Designing a minibinder for a Strongyloides transthyretin-like family-containing protein

Target sequence: MIIFKIFLIFLFISKCEARRFFFILNKYYIGVKGSISCRFPTNDVALLAITVNPRNTYERRPIAHAKVKYGKSFSLLGKIYRITRPKFYLRIVHSCVKSNFMNNMSFVVKTYVEEISSNYIVQNYWSGKFYNRGNIELSRIR

Starting binder: DMQERIQEFIDELIEILESLKSRDSPPAQEALRELRRLQAQPNPDPDAVFRVAARVFALAAAN

Structure prediction before any mutation:
């Protein structure tokens, strides 16, 4: 898999100017819809993003992002240029924890990450196809 | 549009380097430093990115 990617790139590098190379990158789209909820009382927001790196919490170039209030729906649509089809992740940074002295004092923040099925990755032209995730109850996930 | 493509390609090259068995080797670390320098520029020189790309792919092929 990675060997094929490397082979194609070596062939291209030997035959192309740098400017022409950047126009052959593939364009990938990903769309996700859903809602979030938190069974604990809270008036804060969650930070949602689509990312290609599940471990990176500081996305310098976010594919898509939004602030979403608990109990509300969201719609994210992202686009990225890549040589090969990437994996996409829905990342939610939130503070849906039980209100108590310890959690309030520590300002607890949690991160939820979920891989988006590759069936919803669209190449070259946006098709209107969204992954309908449904509701995410943030108190029930780690 | 062109600069967006260049920036995303730099990100992909960094990911390739960080996935290598030899990522801690001096040549891989030198390539990482150059990519980070280019990444910080608002309009990286496409020829400089292309030259670093060739080095990254050579390192990947050696693994």
């Amino acid at each position: 898999m990675i060997i094929f990617k490397i082979f194609l790139i070596f062939l291209f590098i030997s035959k192309c100017e740098a400017r022409r190379f950047f126009f052959i990158l593939n364009k990938y789209y990903i769309g996700v819809k859903g809602s979030i909820s938190c069974r604990f009382p809270t008036n804060d927001v969650a930070l949602l993003a689509i990312t290609v790196n599940p471990r990176n919490t500081y996305e310098r170039r976010p594919i898509a992002h939004a602030k979403v209030k608990y109990g509300k729906s969201f719609s994210l649509l992202g686009k990225i240029y890549r040589i090969t089809r990437p994996k996409f992740y829905l990342r939610i940074v939130h503070s849906c924890v039980k209100s108590n002295f310890m959690n309030n004092m520590s300002f607890v923040v949690k991160t939820y990450v979920e891989e988006i099925s590759s069936n919803y990755i669209v190449q070259n032209y946006w098709s209107g196809k969204f992954y309908n995730r449904g509701n995410i109850e943030l108190s029930r996930i780690r | 549009d062109m600069q967006e493509r260049i920036q995303e390609f730099i990100d992909e090259l960094i990911e390739i380097l960080e996935s290598l068995k030899s990522r801690d080797s001096p040549p891989a670390q030198e390539a990482l430093r150059e990519l980070r320098r280019l990444q910080a520029q608002p309009n990286p020189d496409p020829d400089a990115v292309f030259r670093v790309a060739a080095r990254v792919f050579a390192l990947a092929a050696a693994n």

Nothing here is measured in a laboratory: all structures and binding outcomes are computed predictions.

1. What does I6Y/I16S/A60Y do to the binder? It is predicted to impair binding. Neither this design nor the starting binder settles convincingly on the target, so contacts cannot explain the difference. The start remains the parent sequence, the best so far and the basis for the next design.

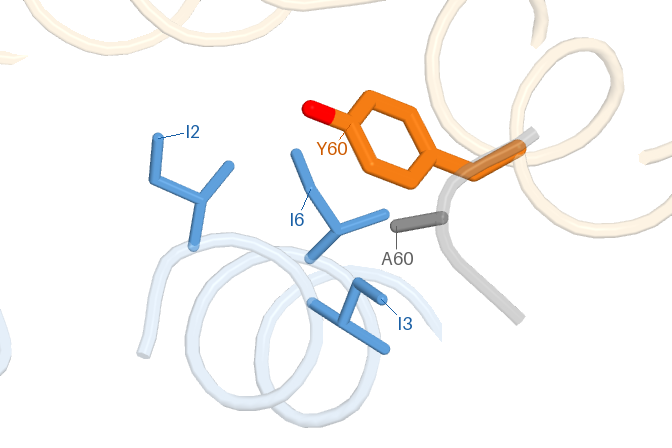
A60Y is shown with target I2, I3 and I6, with the old side chain gray, the new one orange and target residues blue. Dashes in these pictures mark polar contacts in a single prediction; the text goes by what most predictions agree on, which may be fewer bonds.

2. Is M2W/F57L/A60K a gain, a loss or neutral? It is a predicted loss. These substitutions in the first and third helices again leave the binder's position uncertain, with no dependable contacts to interpret.

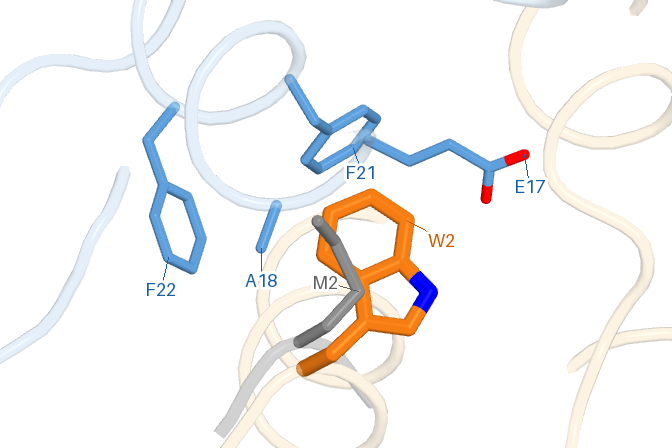
M2W is shown with target E17, A18, F21 and F22, the old binder overlaid on the new pose.

3. Would E8D/F9L leave binding unaffected? No, predicted binding rises greatly, and the first helix finds a defined site. D8 forms a salt bridge with target R61, lies against I80 and Y81, and hydrogen-bonds to the Y81 backbone. L9 nestles among target F21, F22, L25 and I83. A shorter acid and a smaller hydrophobic residue may let the helix sit closer, though their contributions cannot be separated. This becomes the parent sequence.

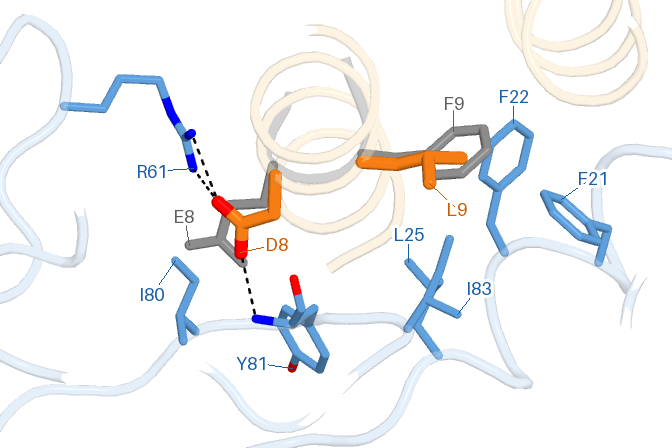
E8D/F9L is shown with target F21, F22, L25, R61, I80, Y81 and I83.

4. How does R5W/D11W/N63Y affect binding? It is predicted to weaken it severely, and the binder loses its defined position. R5 lay along target F22, F23, L25 and Y81, D11 paired with target R60 and R61, and N63 made no lasting contact. Tryptophan cannot replace those salt bridges and may crowd either interface position.

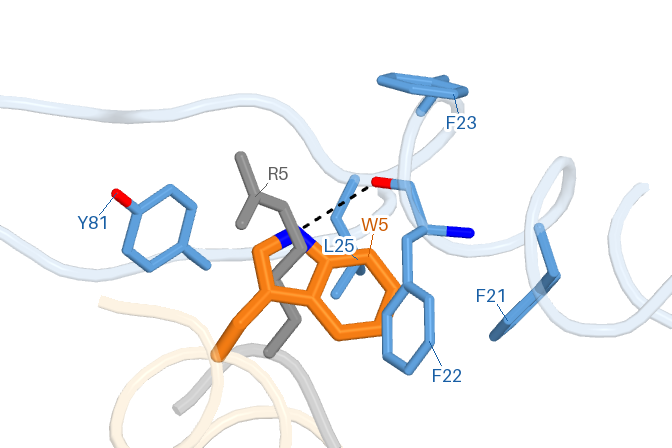
R5W is shown with target F21, F22, F23, L25 and Y81.

5. Does D11N/E12D/F57Y count as a gain, a loss or neutral? It is a large predicted loss. Uncharged N11 gives up the salt bridges to target R60 and R61. D12 pairs with target R82 but lacks E12's hydrogen bonds to I83 and T84, perhaps because it is too short. Y57 only grazes target F21 and I83, where F57 fitted closely, and binder R36 now approaches the like-charged target R60.

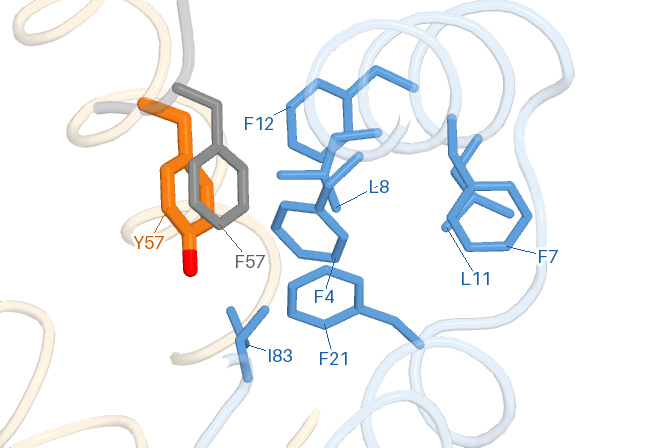
F57Y is shown with target F4, F7, L8, L11, F12, F21 and I83.

6. Is binding indifferent to R5V/D8Y/F50D? No, it is predicted to fall sharply, and the binder shifts. Y8 still touches target I80 and Y81 but loses both the R61 salt bridge and the backbone hydrogen bond. V5 no longer reaches target F23, and D50 loses target A18. Hydrophobic contact seems a poor replacement for D8's polar bonds.

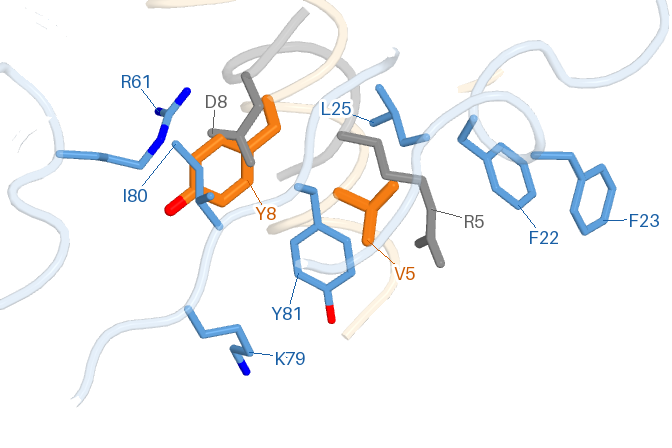
D8Y and R5V are shown with target F22, F23, L25, R61, K79, I80 and Y81.

7. What does R5M/I6V/Q7L do to binding? It is predicted to enhance it. M5 keeps target L25 and Y81 but leaves F22 and F23, while position 6 moves from target F22 to F21. L7 trades a hydrogen bond to target R60 for a backbone hydrogen bond with R61. Removing a positive charge near this basic surface may help, although the contacts offer no clear explanation. This is the new parent sequence.

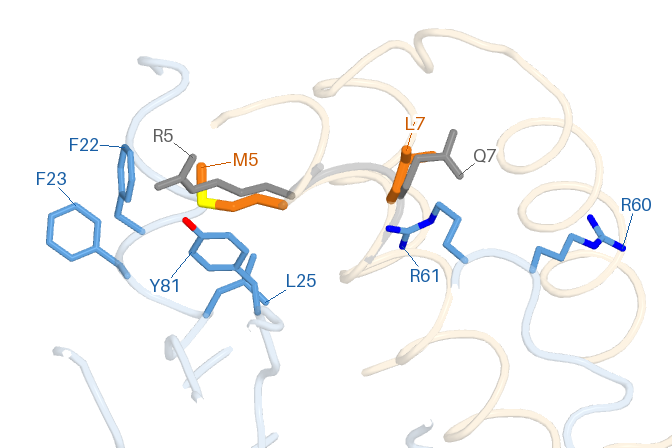
R5M and Q7L are shown with target F22, F23, L25, R60, R61 and Y81.

8. Where does L9F/E15Q/A60R fall: gain, loss or neutral? The prediction is a loss. F9 touches the same target residues as L9 (F21, I24, L25 and I83), but the binder shifts. Q15 reduces a salt bridge with target R82 to a hydrogen bond, and position 60 stays off the interface. Extra bulk at 9 or lost charge at 15 could be responsible.

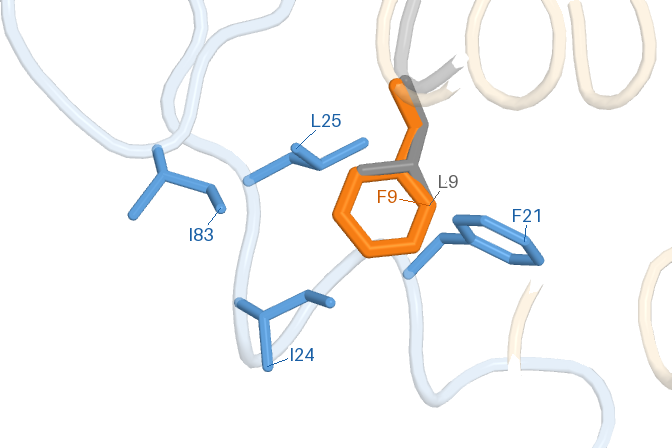
L9F is shown with target F21, I24, L25 and I83.

9. Would E12P/E15L/P46V leave binding as it is? No, predicted binding drops steeply, with no reliable placement. The design removes E12's hydrogen bonds to target I83 and T84, E15's salt bridge to target R82, and the proline resting on target F21. P12 may also distort the first helix, since proline cannot donate a backbone hydrogen bond.

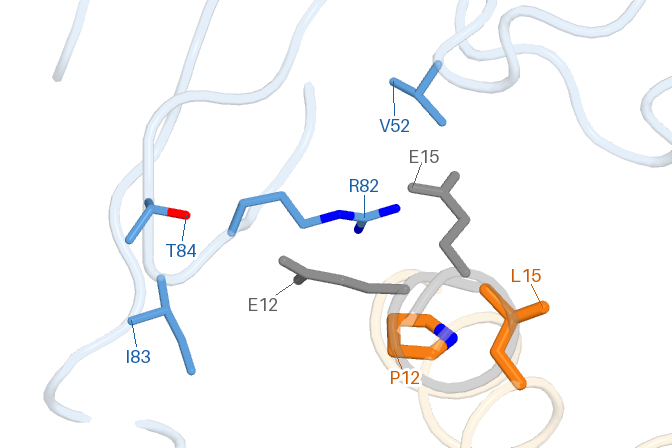
E12P and E15L are shown with target V52, R82, I83 and T84.

10. What effect does M5F/V6Y/I16W have? Predicted binding is much weaker, and the docking becomes uncertain. M5 touched target L25 and Y81, V6 touched F21, and I16 touched F4. These close contacts may leave too little room for rigid aromatic rings.

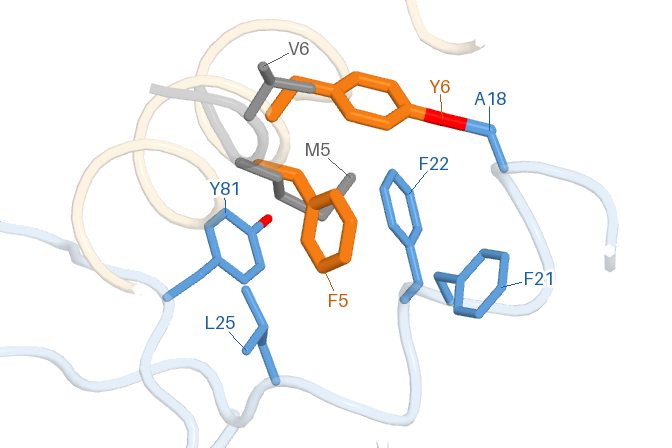
M5F and V6Y are shown with target A18, F21, F22, L25 and Y81.

11. Is M5Q/D8F/A54W a gain, a loss or neutral? It is a large predicted loss, without a settled binding position. Q5 puts a polar group where methionine met target L25 and Y81, and F8 cannot form the salt bridge to target R61. W54 adds bulk where alanine just brushed target L8 and L11.

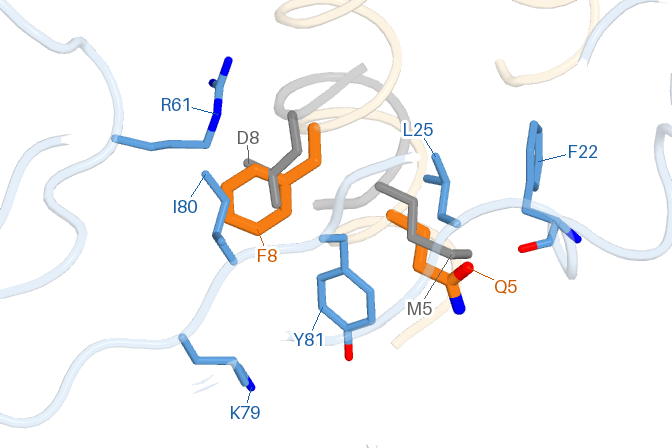
D8F and M5Q are shown with target F22, L25, R61, K79, I80 and Y81.

12. Is it true that E4Q/A60L/A61F leaves binding unaffected? Yes, predicted binding is essentially unchanged. Q4 swaps a salt bridge with target K79 for a hydrogen bond to its backbone and stays against Y81. F61 meets target F4, which L60 only skims. The salt bridge may be dispensable, or the new contacts may offset its loss. The parent sequence is kept.

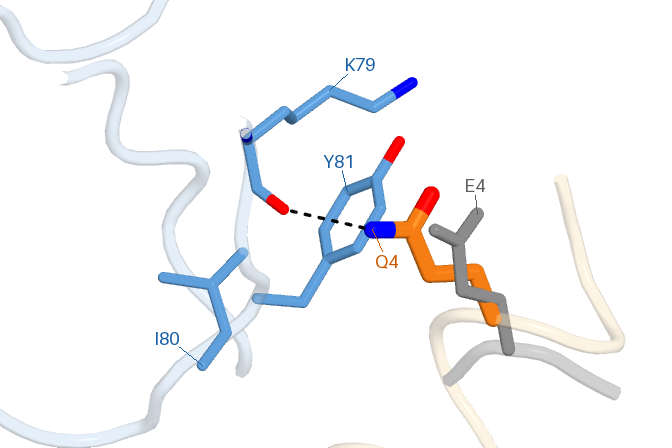
E4Q is shown with target K79, I80 and Y81.

13. How does D8H/D47N change binding? It is predicted to impair it. H8 preserves the contacts with target I80 and Y81, including the hydrogen bond, but loses the R61 salt bridge, and binder L7's hydrogen bond to R61 also goes. N47 gives up a salt bridge with target R20. Pairing acids with these arginines appears useful, though either substitution could explain the decline.

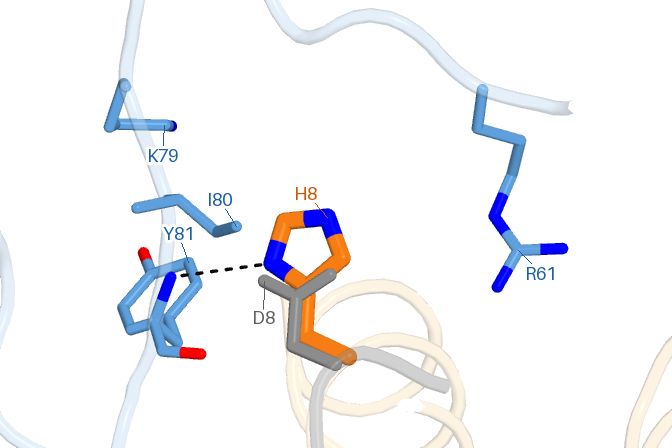
D8H is shown with target R61, K79, I80 and Y81.

14. Would E4Q/L7T/D8T be a gain, a loss or neutral? It is a heavy predicted loss, leaving the binder's placement unresolved. E4Q was tolerated in design 12, so suspicion falls on positions 7 and 8, which both held target R61. Threonine lacks D8's charge and suits a helix less well than leucine.

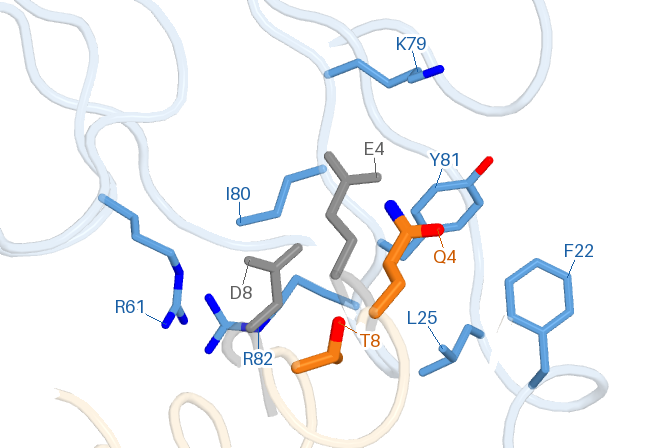
D8T and E4Q are shown with target F22, L25, R61, K79, I80, Y81 and R82.

15. Does E4Y/F50R/A60E leave binding untouched? No, predicted binding rises. Y4 stays against target Y81 without the K79 salt bridge, R50 keeps target F21 but leaves L11 and R20, and E60 makes no stable contact. The binder shifts, letting its D1 hydrogen-bond to target Y81 and its F57 reach target I24. That new seating may account for the gain, and the design becomes the parent sequence.

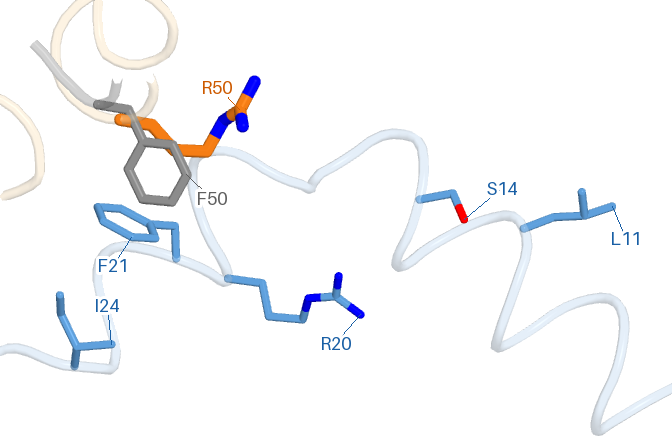
F50R is shown with target L11, S14, R20, F21 and I24.

16. What does L7I/E12K do to binding? It is predicted to weaken it greatly, and no dependable arrangement remains. K12 puts a positive charge beside target R82, where E12 hydrogen-bonded to the I83 and T84 backbone. Repulsion is a plausible cause, though isoleucine's branching may also disturb position 7's hold on target R61.

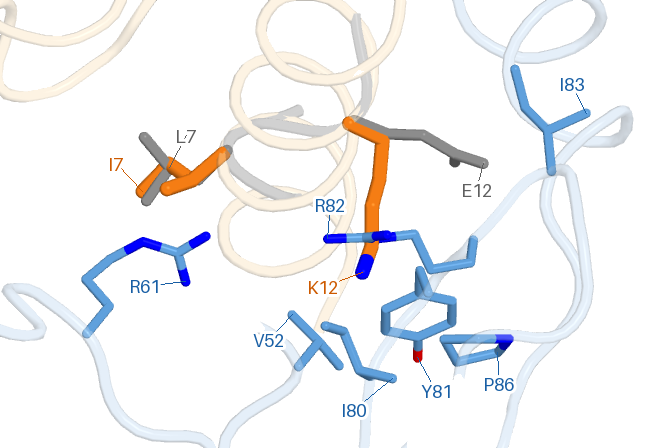
E12K and L7I, overlaid on the earlier pose, are shown with target V52, R61, I80, Y81, R82, I83 and P86.

17. Is Y4F/E15K/F57Y best called a gain, a loss or neutral? It is a large predicted loss, with the docking in doubt. F4 retains the kind of ring that met target Y81, but K15 reverses the charge that paired with target R82. Y57 adds a hydroxyl where phenylalanine lay against target F21, I24 and I83, a nonpolar patch that probably suits it poorly.

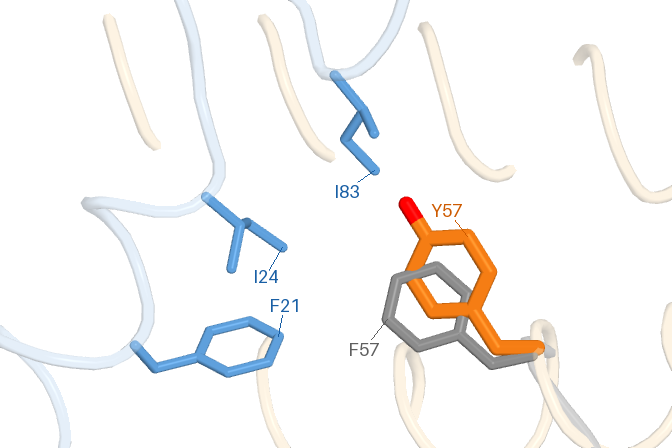
F57Y, overlaid on the earlier pose, is shown with target F21, I24 and I83.

18. Would Y4E/L13T/R50M make no difference? No, predicted binding drops. E4 restores the salt bridge to target K79, and M50 adds target R20 and I24 to its F21 contact. However, the binder shifts and its D1 loses the hydrogen bond to target Y81. Position 13 stays off the interface, where threonine might weaken the helix. Added contacts evidently do not guarantee a better prediction.

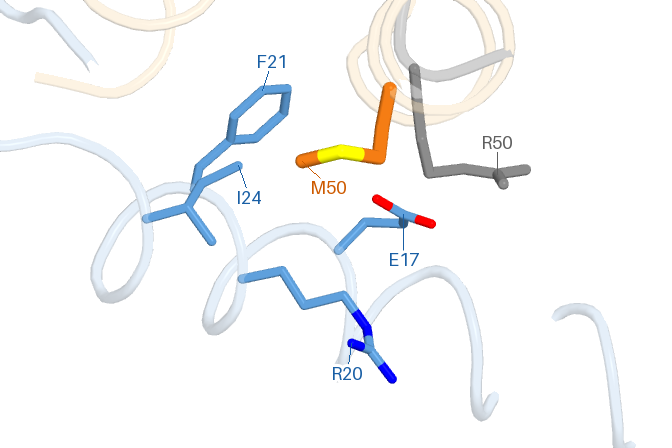
R50M is shown with target E17, R20, F21 and I24.

19. What follows from L9M/D11W/E12L? Predicted binding is severely impaired, and the binder has no well-defined seat. M9 replaces the leucine fitted among target F21, F22, L25 and I83. The nonpolar side chains of W11 and L12 cannot reproduce the salt bridge to target R61 or the hydrogen bonds around T84, probably the greater cost.

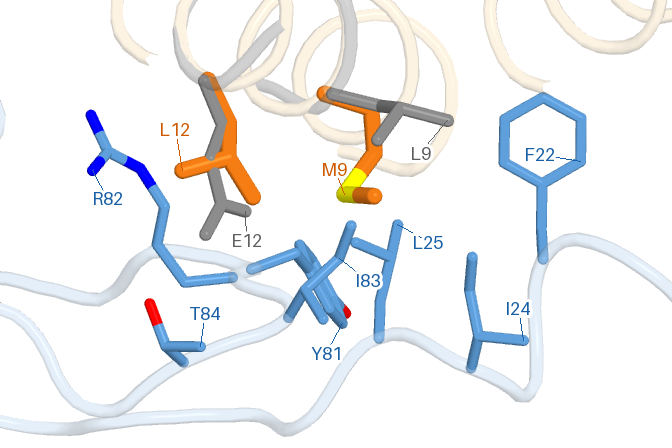
L9M and E12L, overlaid on the earlier pose, are shown with target F22, I24, L25, Y81, R82, I83 and T84.

The best is design 15, which carries E4Y/R5M/I6V/Q7L/E8D/F9L/F50R/A60E. It has a confidently modelled interface and is predicted to bind far better than the start.

Final binder: DMQYMVLDLIDELIEILESLKSRDSPPAQEALRELRRLQAQPNPDPDAVRRVAARVFALEAAN

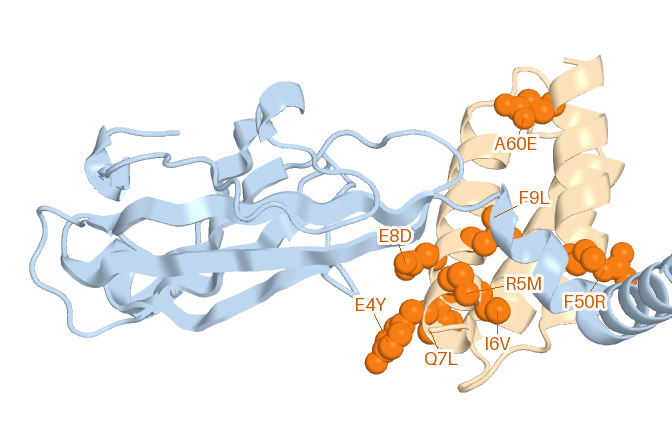
The whole final complex shows the target in pale blue, the binder in pale orange and side chains that differ from the start as orange spheres.

The predictions favor a first helix that combines acids with modestly sized hydrophobic residues. Binder D8 and D11 pair with target R61, E15 with R82 and D1 with K79, while D8 and E12 hydrogen-bond to the target backbone at Y81, I83 and T84. Binder M5, V6 and L9 cover the patch formed by target F21, F22, L25, Y81 and I83, with Y4 against Y81 and L7 against R61. From the third helix, P46, R50, A53 and F57 complete the cover of target F21, F22 and I24.

The predictions disfavor removing or reversing the charges at binder positions 8, 11, 12 and 15, shortening E12, placing aromatic rings at 5, 6 or 9, and putting tyrosine at 57. Because every design changes several residues at once, these preferences are inferred from combinations rather than established for single substitutions.